# Mutating a nanobody against clostridial thioredoxin

The target, thioredoxin from Clostridia: MIAMNSETFNQHVSAGERDVLVEFWAPWCVYCRRIAPALERVAEQYEGALAIGTVNIDEEPLLAAREQIEVIPTLILYRNGKALGSIVAPESKARIEEFIRQTRGA

The starting nanobody: EVQLQASGGGLVQPGGSLRLSCAASGITSNIVLQSWYRQAPGKQREVVATITRDGKTKYQDSVEGRFTISRDMAKNTVYLQMNSLKPEDTAVYFCNAWFGSDPSVSYWGQGTQVTVSS

Here is the predicted structure of the unmutated complex.
């Protein structure tokens, strides 16, 4: 998984050729820490097919505001710089996988 | 219930100063990230300054050096000192606070109007 700042977010999301899944999170977010192992397993499963990044909203508050994040964890799937869909507070690896499949197939 | 109340807006001449306040009430021990946003007519709301619980600040480029975010943790109040104000700073200013709830959510205050004109 790629820890993103504004520059690396633009490189992968805006200029990138692959779909990108981005998690918005923070160190003080208990839910975010609880789902982190599930997201890491998803990243291993989709290696090569889907770029997966993280944005720490404590370190990147301007980016989080620009992407209109009001709840964390929020995962957004991007294609060609545009958000295809988002999911708030997924509870499991299976739910994250379902979100990816439904959003990429739409 | 958490409530945020922004105040301190008004009419000021270019080059002037204003100090905005945002007081939080309710369950406030979990406030972890606080921000000031602004929205000019016909434009999208934008963040101008943020402060973390440990006091780290970040600013939008257009206000850096002119605006200062600060807070009084004992009063659960965040401030925005706005110096060297310009007509382009005219906007409704909003405060926003993140809480360490599960999942974590942010809350908005009511806006306060800042008008910079001669």
């Amino acid at each position: 998984m790629i820890a993103m700042n504004s520059e690396t977010f633009n490189q992968h999301v805006s200029a990138g050729e692959r779909d990108v899944l981005v998690e918005f999170w923070a160190p003080w977010c208990v839910y975010c820490r609880r789902i982190a192992p599930a997201l890491e397993r998803v990243a291993e499963q989709y290696e090569g097919a889907l770029a997966i990044g993280t944005v720490n909203i404590d370190e990147e508050p301007l980016l989080a505001a620009r992407e209109q994040i009001e709840v964390i964890p929020t995962l957004i799937l991007y294609r060609n710089g545009k958000a295809l869909g988002s999911i708030v507070a997924p509870e499991s690896k299976a739910r994250i996988e379902e979100f990816i499949r439904q959003t990429r197939g739409a | 219930e958490v409530q945020l109340q922004a105040s301190g807006g008004g009419l000021v001449q270019p080059g002037g100063s204003l100090r905005l306040s945002c007081a939080a009430s309710g369950i406030t021990s979990n406030i972890v990230l606080q921000s000031w946003y602004r929205q000019a007519p016909g434009k999208q709301r934008e963040v101008v300054a943020t402060i973390t619980r440990d006091g780290k600040t970040k600013y939008q480029d257009s206000v850096e050096g002119r605006f200062t975010i600060s807070r009084d943790m004992a009063k659960n109040t965040v401030y925005l000192q706005m110096n060297s104000l310009k007509p382009e700073d005219t906007a409704v200013y909003f405060c926003n606070a993140w809480f360490g709830s599960d999942p974590s959510v942010s809350y908005w205050g009511q806006g306060t109007q800042v008008t910079v004109s001669s």

The site includes the target's stretch from Trp28 to Arg34, a patch from Ile57 to Ala65, and a loop from Ile69 to Ile72, with Ala89 nearby. The nanobody's CDR1 rests on target Trp28 and Ile57, while CDR2 and the framework cover target Glu59, Pro61, Leu62 and Ala65. CDR3 sets its Trp98 among target Trp28, Ile57 and the loop, and forms backbone hydrogen bonds with that loop.

All structures and binding effects described here are computed, and none has been measured. Residues are numbered sequentially along each chain, without an antibody numbering scheme, and every mutation is in the nanobody.

## Around the rim of the site

What does S106A, late in CDR3, do to the starting design?

It performs about the same in silico, so the start remains the running best. Ser106 bonds to target Glu70 backbone to backbone, and alanine keeps that bond, which suggests the hydroxyl is dispensable. Elsewhere, nanobody Trp108 trades a hydrogen bond to target Glu70 for packing, and nanobody Lys58 stops packing against target Glu59.

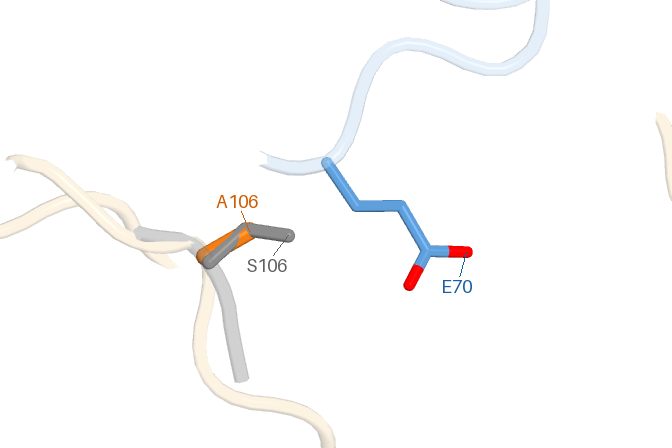
S106A is shown beside target Glu70, with the old side chain in gray, the new one in orange and the target in blue. Only one of the repeated predictions is pictured each time, with dashes for its possible hydrogen bonds; the text counts only contacts that most of the models share.

How does L33F, which puts an aromatic ring in CDR1, compare?

By the model, the design is about as likely to bind as the start, and the mutation is not kept. Leu33 lies against target Trp28 and Ile57, whereas phenylalanine meets target Pro61. One hydrophobic contact seems to stand in for the others.

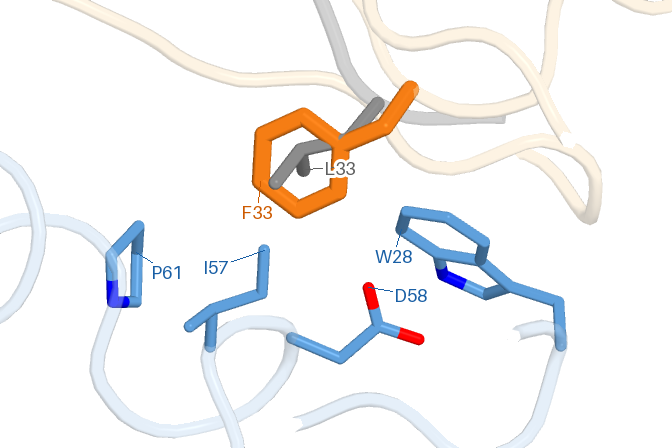
L33F is shown with target Trp28, Ile57, Asp58 and Pro61.

What happens with L33R+K58R+P103T, one mutation in each CDR?

This design underperforms in silico. In the start, Leu33 has nonpolar partners, Lys58 hydrogen-bonds to the backbone of target Glu59, and Pro103 sits against target Tyr31, Val71 and Ala89. The mutant cannot be placed reliably, so its contacts are unknown. Making two nonpolar contact residues polar is a plausible cost, but no single mutation can be blamed.

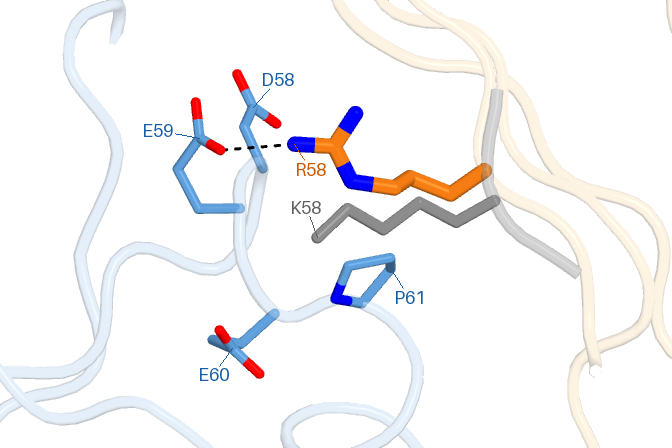
K58R is shown with target Asp58, Glu59, Glu60 and Pro61.

How does T52S+S106D, spanning CDR2 and CDR3, fare?

The model makes it far less likely to bind and settles on no dependable arrangement. Thr52 only grazes target Asp58, while Ser106 lies directly beside target Glu70. An aspartate there might repel the glutamate, although the pair does not isolate that effect.

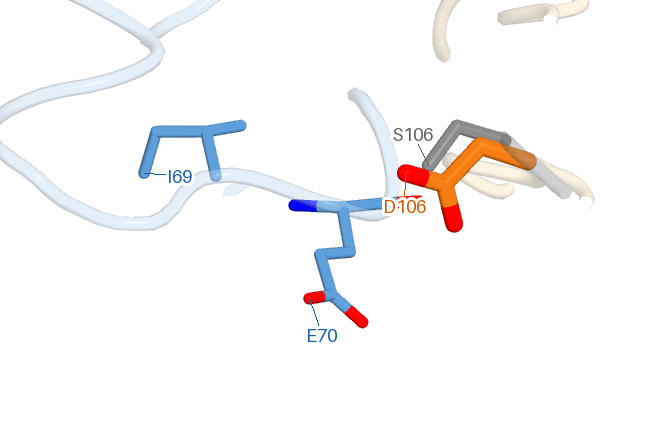
S106D, laid onto the earlier design's pose, is shown with target Ile69 and Glu70.

What about L33S+T52V+D102E, again touching all three CDRs?

It underperforms the start in silico, and its position on the target is uncertain. Serine removes most of the nonpolar surface of Leu33, and valine removes the hydroxyl of Thr52. Asp102 leans on target Tyr31 and forms a salt bridge with target Arg34. Glutamate keeps the charge but reaches farther, which may fit less well. Any of the three could contribute.

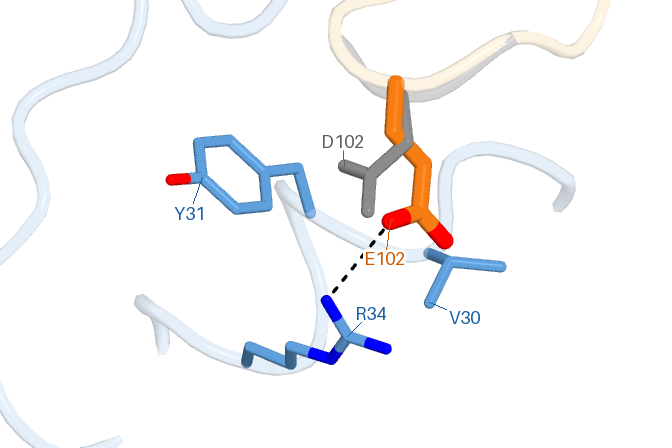
D102E is shown with target Val30, Tyr31 and Arg34.

## The surfaces around target Tyr31 and Trp28

What does P103I do in the middle of CDR3?

It outperforms the start in silico and becomes the running best. Isoleucine keeps proline's contacts with target Tyr31 and Ala89 but gives up target Val71. Its neighbors gain backbone hydrogen bonds, Ser101 with target Val30 and Asp102 with target Tyr31. Removing proline's rigid ring may let the loop settle along this stretch while keeping a hydrophobic side chain in place. Farther off, nanobody Leu33 picks up target Pro61, and nanobody Lys58 loses its packing against target Glu59.

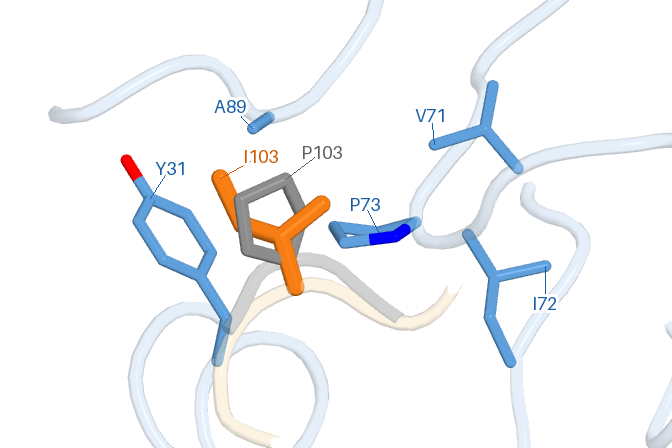
P103I is shown with target Tyr31, Val71, Ile72, Pro73 and Ala89.

With Ile103 carried forward, what comes of V32N+L33E+D102G in CDR1 and CDR3?

The design is far less likely to bind, by the model. In the running best, Val32 and Leu33 both cover target Trp28, and Asp102 pairs with target Arg34. No trustworthy structure emerges for the mutant. Polar side chains probably suit the tryptophan patch poorly, and glycine cannot form a salt bridge, so both ends of this region may suffer.

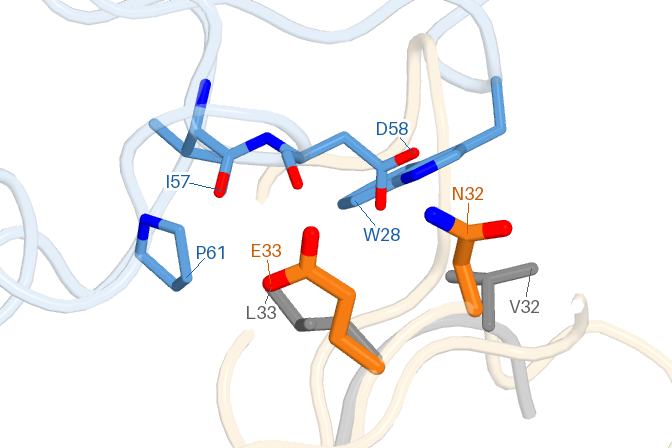
L33E and V32N, laid onto the earlier design's pose, are shown with target Trp28, Ile57, Asp58 and Pro61.

How does T50F+I103N+S106G, in CDR2 and CDR3, compare?

It underperforms by a wide margin in silico, leaving no reliable view of its contacts. Phenylalanine adds bulk where Thr50 already meets target Pro61. Asparagine puts an amide where Ile103 lies on target Tyr31 and Ala89, and glycine loosens the backbone that pairs with target Glu70. Each is a possible cause.

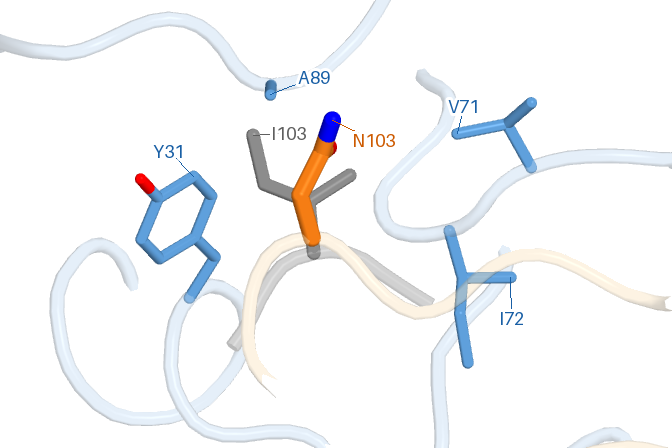
I103N is shown with target Tyr31, Val71, Ile72 and Ala89.

What is the effect of G100A, one added methyl group in CDR3?

By the model, this design is more likely to bind, and it takes over as the running best. Gly100 hardly reaches target Trp28, whereas alanine packs against it. Nanobody Leu33 meanwhile loses its own contact with that ring. The gain may come from the new packing, from a less flexible loop, or from both.

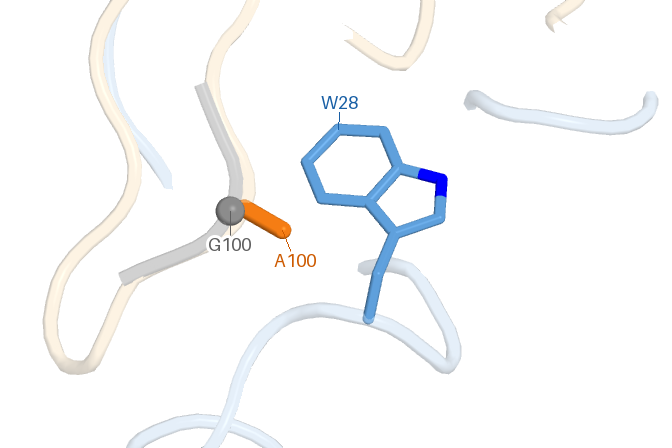
G100A is shown beside target Trp28.

Now that Ala100 and Ile103 are in place, how does L33F fare?

This time it underperforms in silico. Leu33 touches target Ile57 and Pro61, and phenylalanine keeps Pro61 but exchanges Ile57 for target Trp28. Nanobody Lys58 loses target Leu62, and the Asp102 side chain loses its hydrogen bond to the backbone of target Tyr31, though Ser106 gains one to the backbone of target Glu70. The larger ring may shift the nanobody a little. A mutation that is neutral in one background need not be neutral in another.

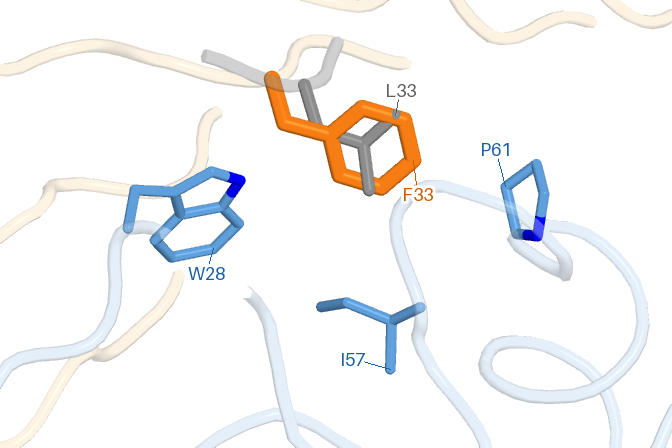
L33F is shown with target Trp28, Ile57 and Pro61.

What follows from L33Y+D102S+S106G in CDR1 and CDR3?

Binding becomes far less likely, by the model, and the complex is too uncertain to read. Tyrosine brings a large ring to the space by target Ile57 and Pro61, serine removes the charge facing target Arg34, and glycine adds flexibility beside target Glu70. Their shares of the loss cannot be separated.

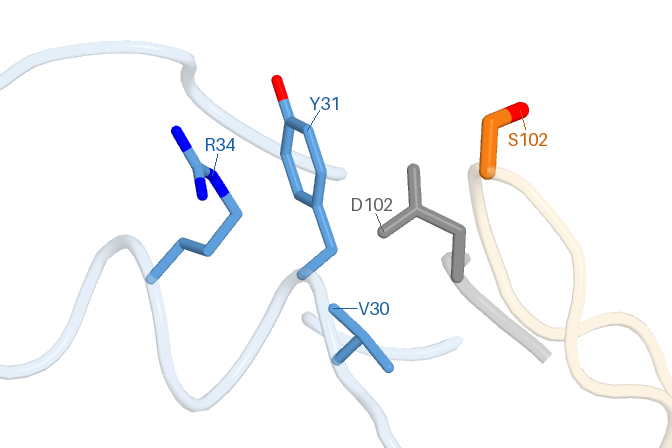
D102S is shown with target Val30, Tyr31 and Arg34.

## Target Val71, Asp58 and Arg34

Does V105I, a slightly larger branched side chain in CDR3, change anything?

The design is about level with the running best in silico, so Val105 stays. Both side chains rest on target Val71, and the extra carbon finds no new partner.

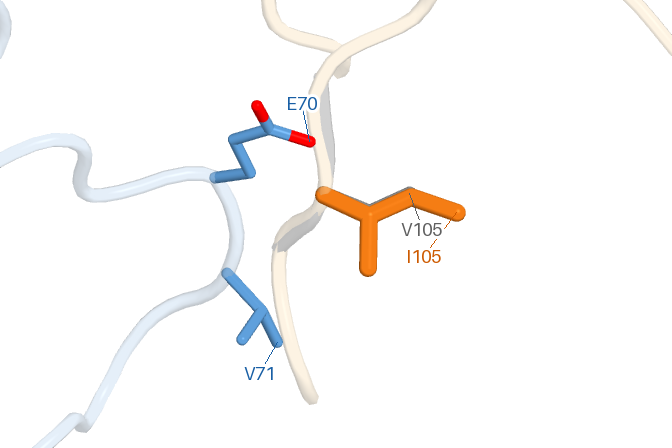
V105I is shown with target Glu70 and Val71.

What do two arginines, L33R+F99R, do in CDR1 and CDR3?

They greatly underperform in silico. Arg33 keeps leucine's contact with target Ile57, hydrogen-bonds to its backbone and forms a salt bridge with target Asp58, but leaves target Pro61. Phe99 only brushes target Trp28, and Arg99 finds no lasting partner. Nanobody Lys58 again loses target Leu62, and Asp102 loses its side-chain bond to target Tyr31. The new polar contacts may not repay the cost of taking a charge out of water, or Phe99 may help shape CDR3.

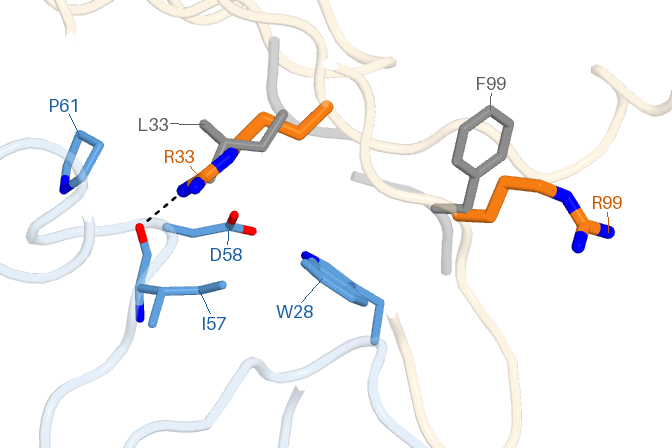
L33R and F99R are shown with target Trp28, Ile57, Asp58 and Pro61.

How do the neighboring CDR3 mutations S101N+D102H fare?

The model rates this design less likely to bind. Ser101 has a backbone hydrogen bond with target Val30, while Asn101 merely skims target Trp28, Cys29 and Val30. His102 packs against target Val30 and Tyr31 and keeps the backbone pairing with Tyr31, but lacks aspartate's other bonds to that backbone. The salt bridge to target Arg34 becomes a hydrogen bond. This thinner polar network is a likely explanation, with either mutation possibly responsible.

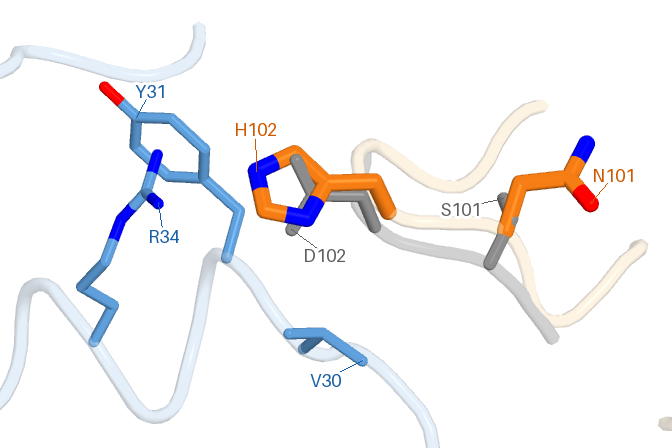
D102H and S101N are shown with target Val30, Tyr31 and Arg34.

What does D102P do alone?

It underperforms heavily in silico. Proline still packs against target Tyr31 and pairs with its backbone. Gone are the backbone bond to target Val30, the side-chain bond to the Tyr31 backbone and the salt bridge with target Arg34. Proline has neither a backbone NH nor a carboxylate, and this position appears to use both, though the ring may also distort the loop.

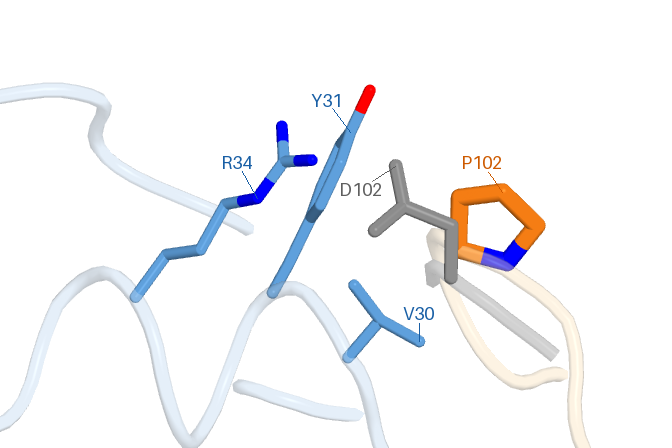
D102P is shown with target Val30, Tyr31 and Arg34.

## Target Trp28, Ile57 and Ile72

What happens when CDR1 takes V32R+L33I?

This design outperforms the running best in silico and replaces it. Arg32 lies against target Trp28 as valine does. Ile33 keeps leucine's contacts with target Ile57 and Pro61 and also reaches target Trp28. Branching closer to the backbone may fit this patch better, but arginine can also pack well on an aromatic ring, so the credit belongs to the pair.

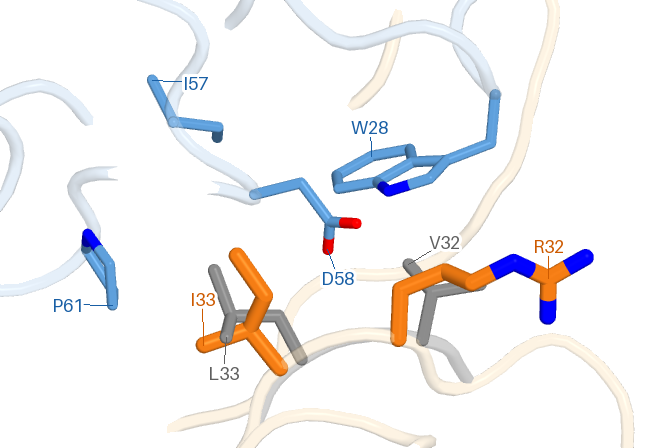
L33I and V32R are shown with target Trp28, Ile57, Asp58 and Pro61.

Building on that pair, how does R32M+R53S+S104A, one mutation per CDR, compare?

It is more likely to bind, by the model, and all three mutations are kept. Methionine takes arginine's place against target Trp28. Neither residue at position 53 holds a steady target contact. Ala104, like serine, touches target Trp28 and Ile72 and pairs with the Ile72 backbone. Nearby, Ser101 gains a backbone bond with target Trp28, while Ala100 stops packing against that residue and Asp102 stops packing against target Tyr31. Less polar side chains around the tryptophan may help, but the contacts do not clearly explain the gain.

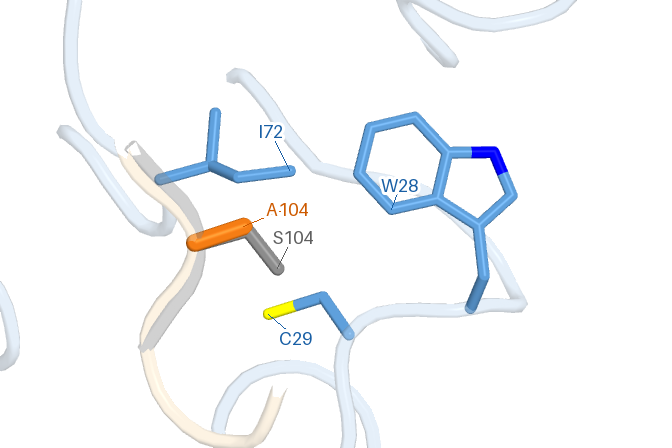
S104A is shown with target Trp28, Cys29 and Ile72.

## The whole interface

The best design overall carries V32M+L33I+R53S+G100A+P103I+S104A. It far outperforms the start in silico, and its interface is predicted with confidence.

Its sequence: EVQLQASGGGLVQPGGSLRLSCAASGITSNIMIQSWYRQAPGKQREVVATITSDGKTKYQDSVEGRFTISRDMAKNTVYLQMNSLKPEDTAVYFCNAWFASDIAVSYWGQGTQVTVSS

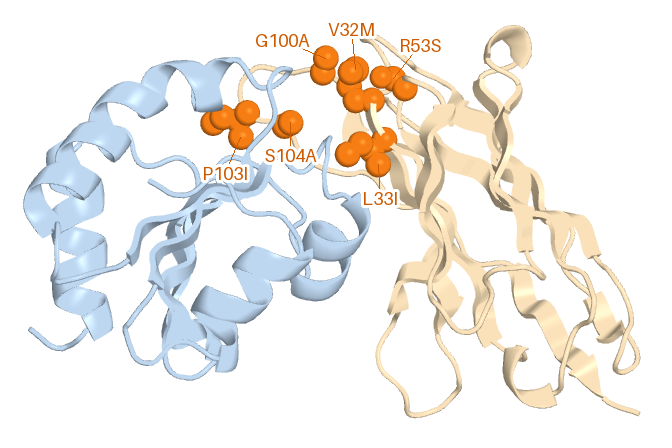
The final complex is shown with the target in pale blue, the nanobody in pale orange and the side chains that differ from the start as orange spheres.

The predictions favor nonpolar cover over target Trp28, Ile57 and Pro61. Nanobody Met32, Ile33, Trp98 and Ala104 supply it, and alanine is preferred to glycine at position 100. Nanobody Tyr37, Val47, Thr50 and Lys58 cover the patch from target Glu59 to Ala65, though neither they nor Trp98 are tested individually.

They also favor a CDR3 whose backbone pairs with the target in two places: positions 101 and 102 with target Trp28, Val30 and Tyr31, and positions 104 and 106 with target Ile72 and Glu70. The preferred side chains are aspartate at 102, facing target Arg34, and hydrophobic isoleucine at 103. Valine or isoleucine serves at 105, and serine or alanine at 106.

The clearest things to avoid are proline at 102 and, once Ala100 and Ile103 are present, phenylalanine at 33. Other replacements of Asp102, polar or charged residues at 33 or 103, and glycine or aspartate at 106 also appear only in designs predicted to bind less well, though always alongside other mutations.